# Editing a nanobody against a Caulobacter protein

The target is a bacterial virulence domain-containing protein from Caulobacter, possibly just one domain of it.

Target sequence: MTARDRLAAALAILALIPPAADAASAPASRHQIPVASDKAGDTLAVFYSGDGGWAALDQGVSRYLADNGVPTLGVNSLSYFSTRRSADGAAQDLAEALRDYGDRWNRPNVVLIGYSFGAGALPAIVPRLPADARSRVSRVILIGTGSHGALRFHPTSWLNIPTPDTFRVRPALEALTGVKITCVYGDRERADICASLPDARIAKIRLKGDHHFNRDYATLGEAVLRASR

Starting nanobody, numbered sequentially along the chain: QVQLQESGGGLVQAGGSLRLSCAASGSFLFALRMGWYRQAPGKQRELVAAILFNGKIFYANSVKGRFTISRDNAANTVYLQMNSLKPEDTAVYYCNVFVLTEGGEQDEYWGQGTQVTVSS

A model of the two together, with the target as the first chain:
Amino acid sequence: MTARDRLAAALAILALIPPAADAASAPASRHQIPVASDKAGDTLAVFYSGDGGWAALDQGVSRYLADNGVPTLGVNSLSYFSTRRSADGAAQDLAEALRDYGDRWNRPNVVLIGYSFGAGALPAIVPRLPADARSRVSRVILIGTGSHGALRFHPTSWLNIPTPDTFRVRPALEALTGVKITCVYGDRERADICASLPDARIAKIRLKGDHHFNRDYATLGEAVLRASR
Amino acid sequence: QVQLQESGGGLVQAGGSLRLSCAASGSFLFALRMGWYRQAPGKQRELVAAILFNGKIFYANSVKGRFTISRDNAANTVYLQMNSLKPEDTAVYYCNVFVLTEGGEQDEYWGQGTQVTVSS
């Protein structure tokens, strides 16, 4: 037992009268945007947005999926990760959503999708999912994936200042087993690492465009839809 | 490495019952999900029912209350009890299984399909 473990136990006793209501008061659902489908299917998607929030690319892809029988739960990464998240906490929030929306949308299968910032966050979250949620995740799709990921968005990243508490995406992906992984990149995207990742475990889809895929969200949505199957 | 043995289909009058079964065998650690899909002529394949390793069940809305899915974990077998059958239930029914392999990967398998025909 480490000194940190003993200190955490002591603090837990002192925190029996804690601001636990405030620590748990920001339910993950505040950052979630359900995009329902009126078509039958077996799959739901969860889409973690880029650091611009729930914007045009996220909306376009999620609408395309929903229109094709894959209801999609959006996660606004800008707002959700503006507070530091632990990997376990983010996985717990995701697992709760998967249970709820699995029931609401009658979908046993799950595909997890991340765009840009969201693509960097998912490799840390997925390994921490509890078994019931984890077993439902058949695929992870990463769009516009950078070399580093994080579970906290810092506005300084818009200024190209290195952010603290980042991790390397490639080792995290190499450690991620039990799911099929696809990455999607633009042929003019300079920061994306997809093309350099080993082929053996990760399928790759190259599309025209830069980080925003020439705003062709129908083409991007179709690529994502096909990767989800 | 995984084989699915389906049985139980056939011809039945409307209002009748059938029981489908599907046994999974081969090299795998655990059946994560077992279920049934169906495909009628000219239509896309659709989920009928699925049961997770922890007993959580999903049904298509069109079969709720009429069909019951169950699994026998010791036999790695999934069953579909189909009651109050309607002509609209006529389709080829496919067993679908997701397994956790000994190598830690998740793999999906499909049965060959079993015809169910419900006559009016």

All structures and binding effects here are computed predictions, not measurements.

## CDR1 and CDR2

Q: Step 1 puts glutamate in place of the nanobody's Leu32 and isoleucine in place of Leu52, which rest against target Ser135 and Arg136 respectively. Relative to the parent, meaning the best design so far, does this favour binding or disfavour it?

A: It strongly disfavours predicted binding, and no reliable bound arrangement emerges. The new charge or the branching nearer the backbone could be responsible. The starting design remains the parent.

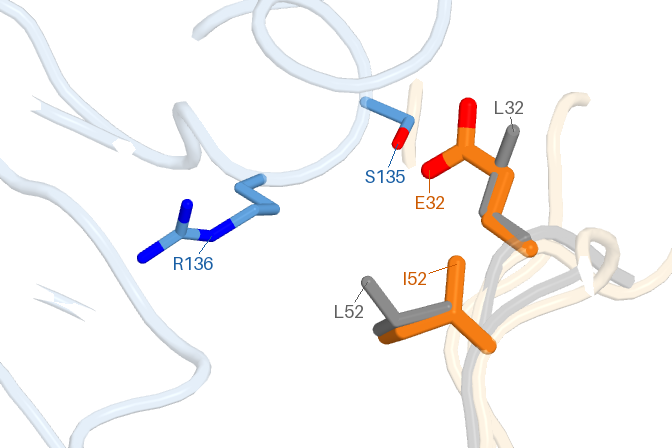
Glutamate at 32 and isoleucine at 52, overlaid on the parent's pose near target Ser135 and Arg136, with old side chains gray, new ones orange and target residues blue. In every panel, a dashed line is a polar contact in that particular model; only those that persist from model to model count as bonds in the text.

Q: Phe58 in CDR2 lies against target Asn106, Arg107 and Pro108. Does step 2, threonine in its place, weaken or strengthen binding?

A: It greatly weakens predicted binding, leaving the nanobody's placement uncertain. A small polar side chain probably cannot cover this loop as a flat ring does. The edit is dropped.

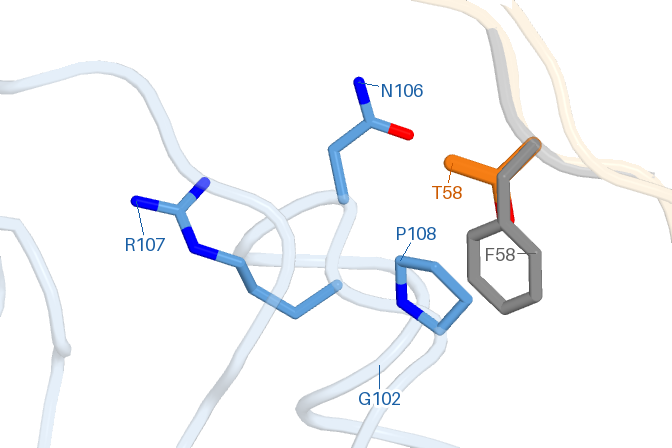
Threonine in place of Phe58, overlaid on the parent's pose beside target Asn106, Arg107 and Pro108.

Q: Next door, Tyr59 hydrogen-bonds through its backbone to target Asn106. If serine in its place, step 3, were the only difference from the parent, would binding remain the same?

A: Yes, it is predicted to stay about the same. Ser59 keeps the bond, which needs no particular side chain, and the nanobody's Arg33 gains contact with target Pro108. With no clear advantage, the parent stays.

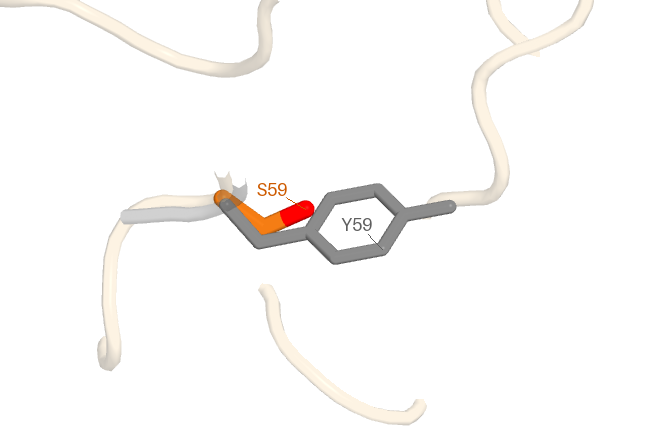
Serine in place of Tyr59, with no target residue near enough to be drawn.

Q: Step 4 puts alanine in place of Leu32, which touches target Ser135, and leucine in place of Phe58, which covers target Asn106 to Pro108. True or false: binding changes very little.

A: False; predicted binding deteriorates sharply, with no dependable docking, and the pair is discarded. Both edits remove nonpolar surface, but their effects cannot be separated.

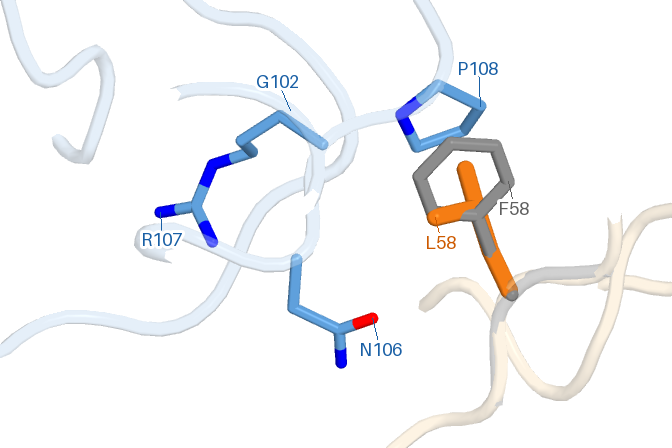
Leucine in place of Phe58, overlaid on the parent's pose near target Asn106, Arg107 and Pro108.

Q: Step 5 puts glutamine in place of Leu52, the neighbour of target Arg136. In which direction does this push binding?

A: Steeply downward in the prediction, which settles on no trustworthy complex, so leucine stays. It may fit against the hydrocarbon stretch of the arginine in a way that a polar amide does not.

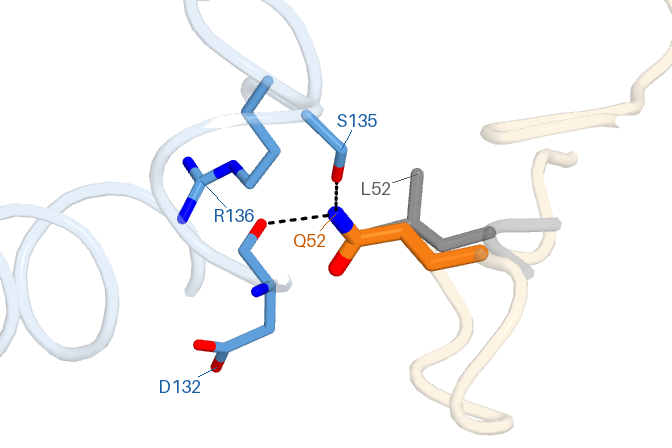
Glutamine in place of Leu52, with target Asp132, Ser135 and Arg136.

Q: Arg33 in CDR1 hydrogen-bonds to the backbone of target Pro108 and to Asn109, which it also leans on. Step 6 puts asparagine in its place, and methionine in place of Phe58 on the same target loop. Does this favour binding or disfavour it?

A: It heavily disfavours predicted binding, and the binding mode becomes unclear. Asparagine may lack arginine's reach, and methionine lacks the ring, so either could be the cause. Neither is kept.

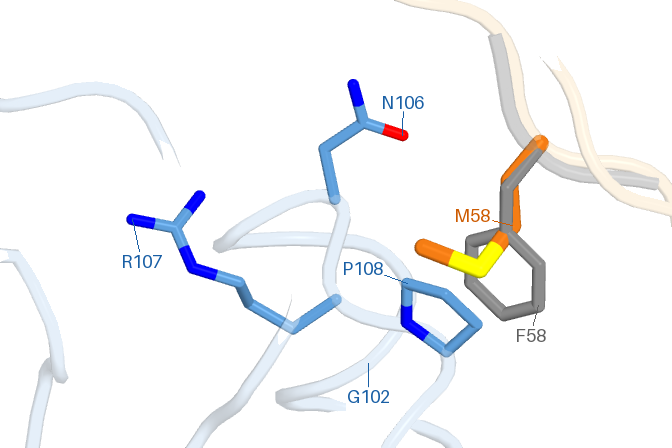
Methionine in place of Phe58, overlaid on the parent's pose by target Asn106, Arg107 and Pro108.

## Around the target's Ser135 and Ser138

Q: Phe98 in CDR3 only grazes target Asn109 and Ser138. Does step 7, leucine in its place, weaken or strengthen binding?

A: It weakens predicted binding drastically, with no credible placement, and is rejected. Such faint contacts do not explain the loss; perhaps the ring supports the nanobody's own loops.

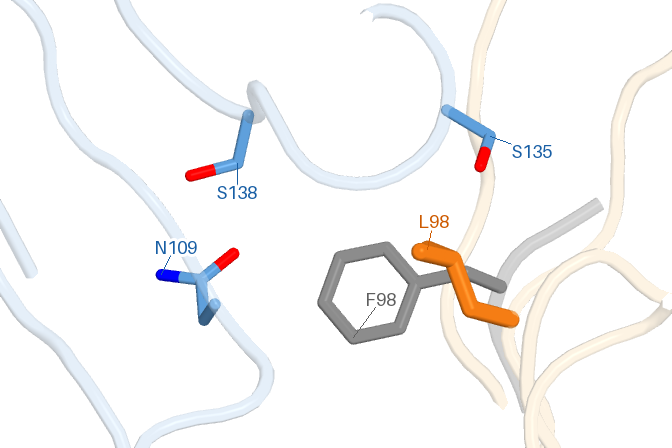
Leucine in place of Phe98, with target Asn109, Ser135 and Ser138.

Q: Step 8 puts tyrosine in place of both Arg33, which bonds to target Pro108 and Asn109, and Phe53, which sits on target Ala131, Asp132 and Ser135. With only these differences from the parent, would binding remain the same?

A: No, it is predicted to fall a long way, and the docking is again unreliable. Losing arginine's hydrogen bonds could matter, but so could the edit at 53. The parent is unchanged.

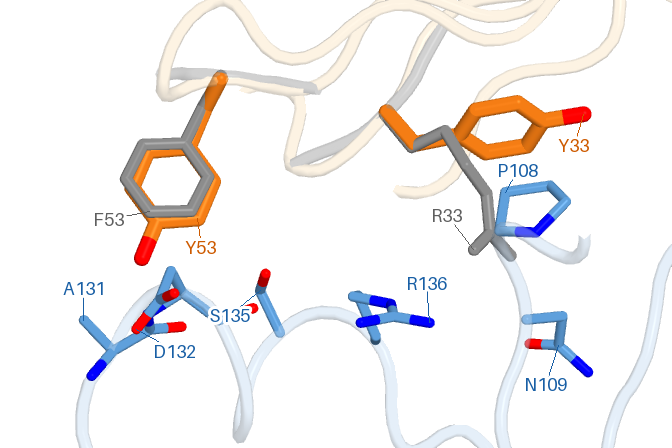
Tyrosines in place of Arg33 and Phe53, overlaid on the parent's pose near target Pro108, Asn109, Asp132 and Ser135.

Q: Step 9 puts tyrosine in place of Phe53 alone, adding a hydroxyl to the ring beside target Ala131, Asp132 and Ser135. True or false: binding changes very little.

A: False; predicted binding deteriorates severely, without a well-defined complex, and the edit is dropped. The longer side chain may crowd the target. Since this edit does such harm alone, step 8 says little about Arg33.

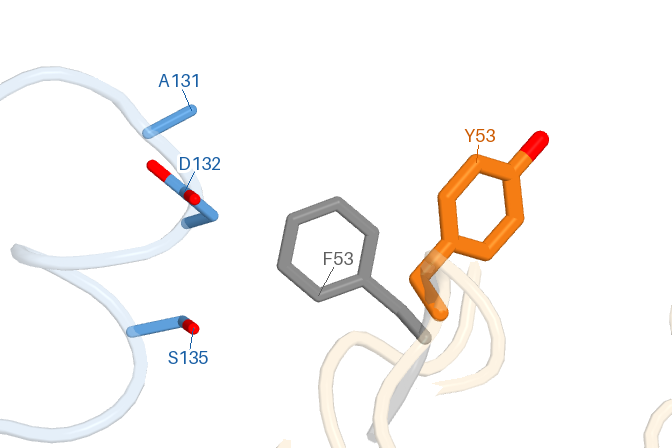
Tyrosine in place of Phe53, with target Ala131, Asp132 and Ser135.

Q: Step 10 puts asparagine in place of Leu32 and serine in place of Phe53. Both old residues touch target Ser135, and Phe53 also meets Ala131 and Asp132. In which direction does this push binding?

A: Upward, by the prediction, and this becomes the parent. Asn32 still rests on Ser135, Ser53 has no lasting target contact, and the nanobody's Gln106 loses its hydrogen bond to target Gly178. These contacts do not explain the gain, and neither edit can claim it alone. Still, the ring at 53 is dispensable here, consistent with a spot that has little room for extra bulk.

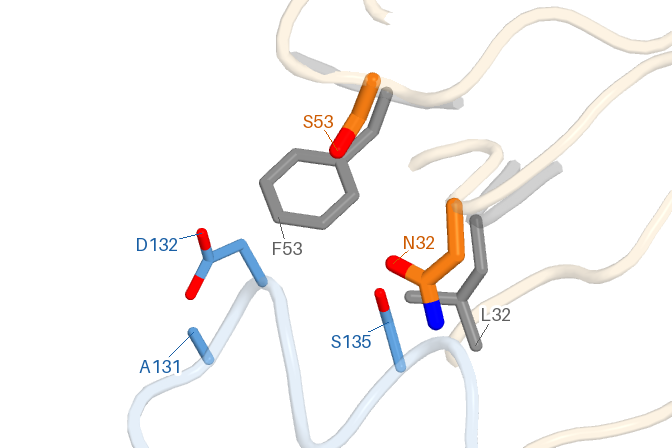
Asparagine in place of Leu32 and serine in place of Phe53, near target Ala131, Asp132 and Ser135.

## CDR3 and the edge of CDR2

Q: Glu108 in CDR3 makes no consistent contact with the target. Does step 11, serine in its place, favour binding or disfavour it?

A: It favours predicted binding and is carried forward. Ser108 also stays clear of the target, but Arg33 now leans on target Pro108, Phe98 settles against target Ser138, and Gln106 regains its bond to the backbone of target Gly178. The effect seems indirect, perhaps through a better-seated CDR3.

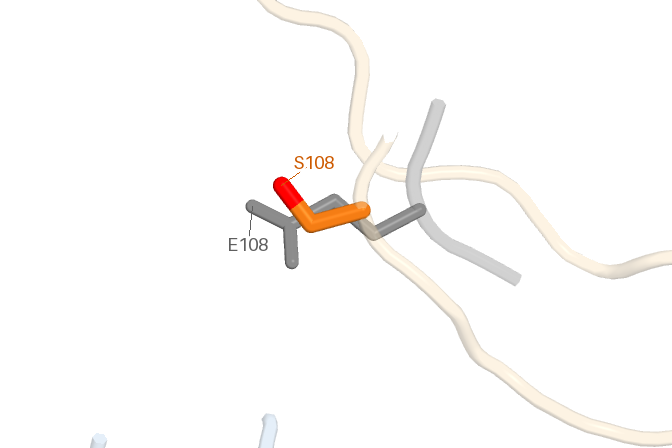
Serine in place of Glu108, with no target residue close enough to appear.

Q: Step 12 puts aspartate in place of Asn54, which brushes target Asp132. It also puts proline in place of Gln106, which hydrogen-bonds to the backbone of target Val137 and Gly178 and rests on the latter. Does this weaken or strengthen binding?

A: It strengthens predicted binding, and both edits enter the parent. Pro106 gives up those bonds and lies against target Gly178, Val179 and Lys180, while the nanobody's Glu105 gains a salt bridge to target Arg201. Asp54 sits near the like-charged Asp132, which is normally unfavourable. Proline may steady the loop enough to outweigh that, but neither edit is tested alone.

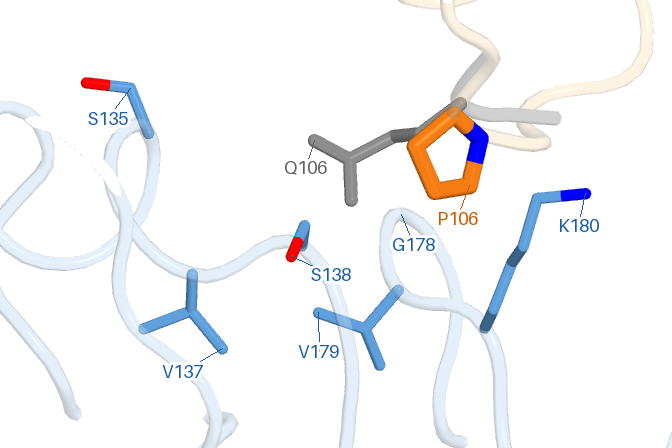
Proline in place of Gln106, with target Val137, Gly178, Val179 and Lys180.

Q: Step 13 puts arginine in place of Lys56, which forms a salt bridge with target Asp103, and threonine in place of Phe98, which rests on target Ser138. With only these differences from the parent, would binding remain the same?

A: No, it is predicted to decrease greatly, so the parent stands. Arg56 keeps the salt bridge, touches target Arg99 and hydrogen-bonds to its backbone, but comes near the positive charge of target Arg136. Thr98 has no persistent target contact. Repulsion, the missing ring or both may be responsible.

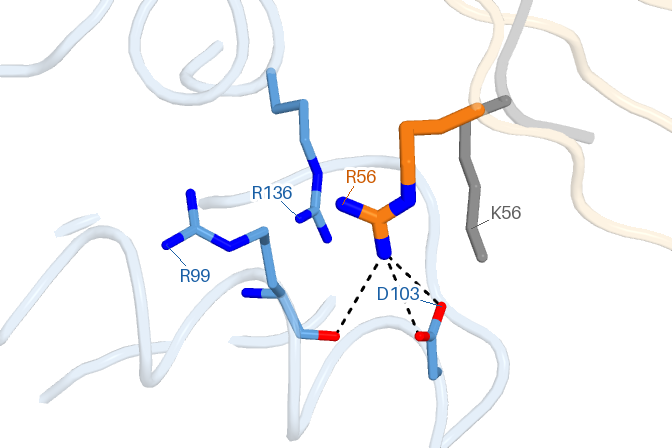
Arginine in place of Lys56, with target Arg99, Asp103 and Arg136.

Q: Step 14 puts leucine in place of Phe98, now in a parent where that ring lies against target Ser138. True or false: binding changes very little.

A: False; predicted binding deteriorates, though less dramatically than in step 7, and phenylalanine stays. Leu98 loses hold of the target, and Asn32 slips off target Ser135. The ring probably both reaches Ser138 and helps position CDR1.

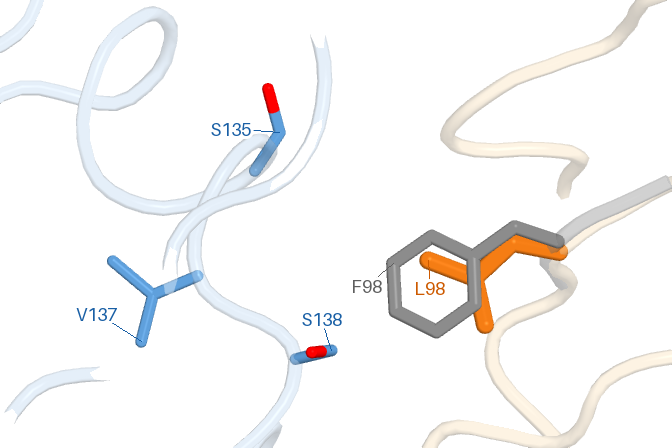
Leucine in place of Phe98, with target Ser135, Val137 and Ser138.

## The whole interface

The best design comes from step 12 and carries Asn32, Ser53, Asp54, Pro106 and Ser108. It is predicted to bind far better than the start, with a confidently modelled interface.

Final sequence: QVQLQESGGGLVQAGGSLRLSCAASGSFLFANRMGWYRQAPGKQRELVAAILSDGKIFYANSVKGRFTISRDNAANTVYLQMNSLKPEDTAVYYCNVFVLTEGGEPDSYWGQGTQVTVSS

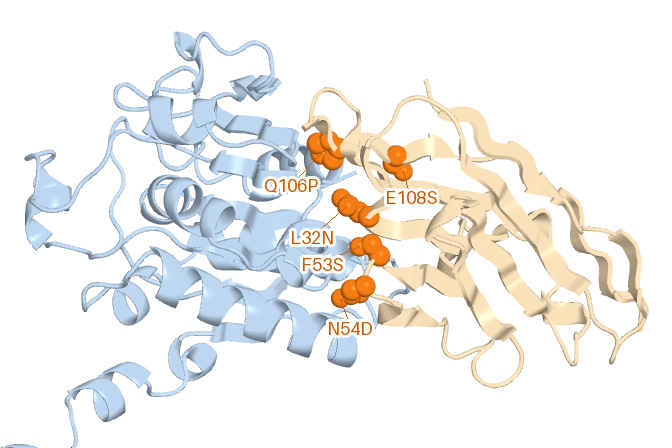
The final complex, with the target pale blue, the nanobody pale orange and the side chains that differ from the start as orange spheres.

The predictions favour an aromatic ring at nanobody position 58, over target Gly102 and Asn106 to Pro108, and another at 98, against target Ser138. They also favour leucine at 52 beside target Arg136. Arg33 bonding to target Asn109 and Lys56 pairing with target Asp103 are sensible to keep, though neither is edited alone. Framework Tyr37 and Leu47 at target Asp42, and Ala50 at target Pro108, persist but are untested. Position 59 contributes through its backbone and tolerates serine.

Near target Ser135, the predictions favour the small polar pair Asn32 and Ser53. In CDR3 they favour serine over glutamate at 108. They also favour Pro106, tested only with Asp54, against target Gly178 to Lys180, with Gly104 bonding backbone to backbone with target Gly178 and Glu105 pairing with target Arg201. They argue against replacing the rings at 58 or 98 with smaller side chains, against glutamine at 52 and against tyrosine at 53.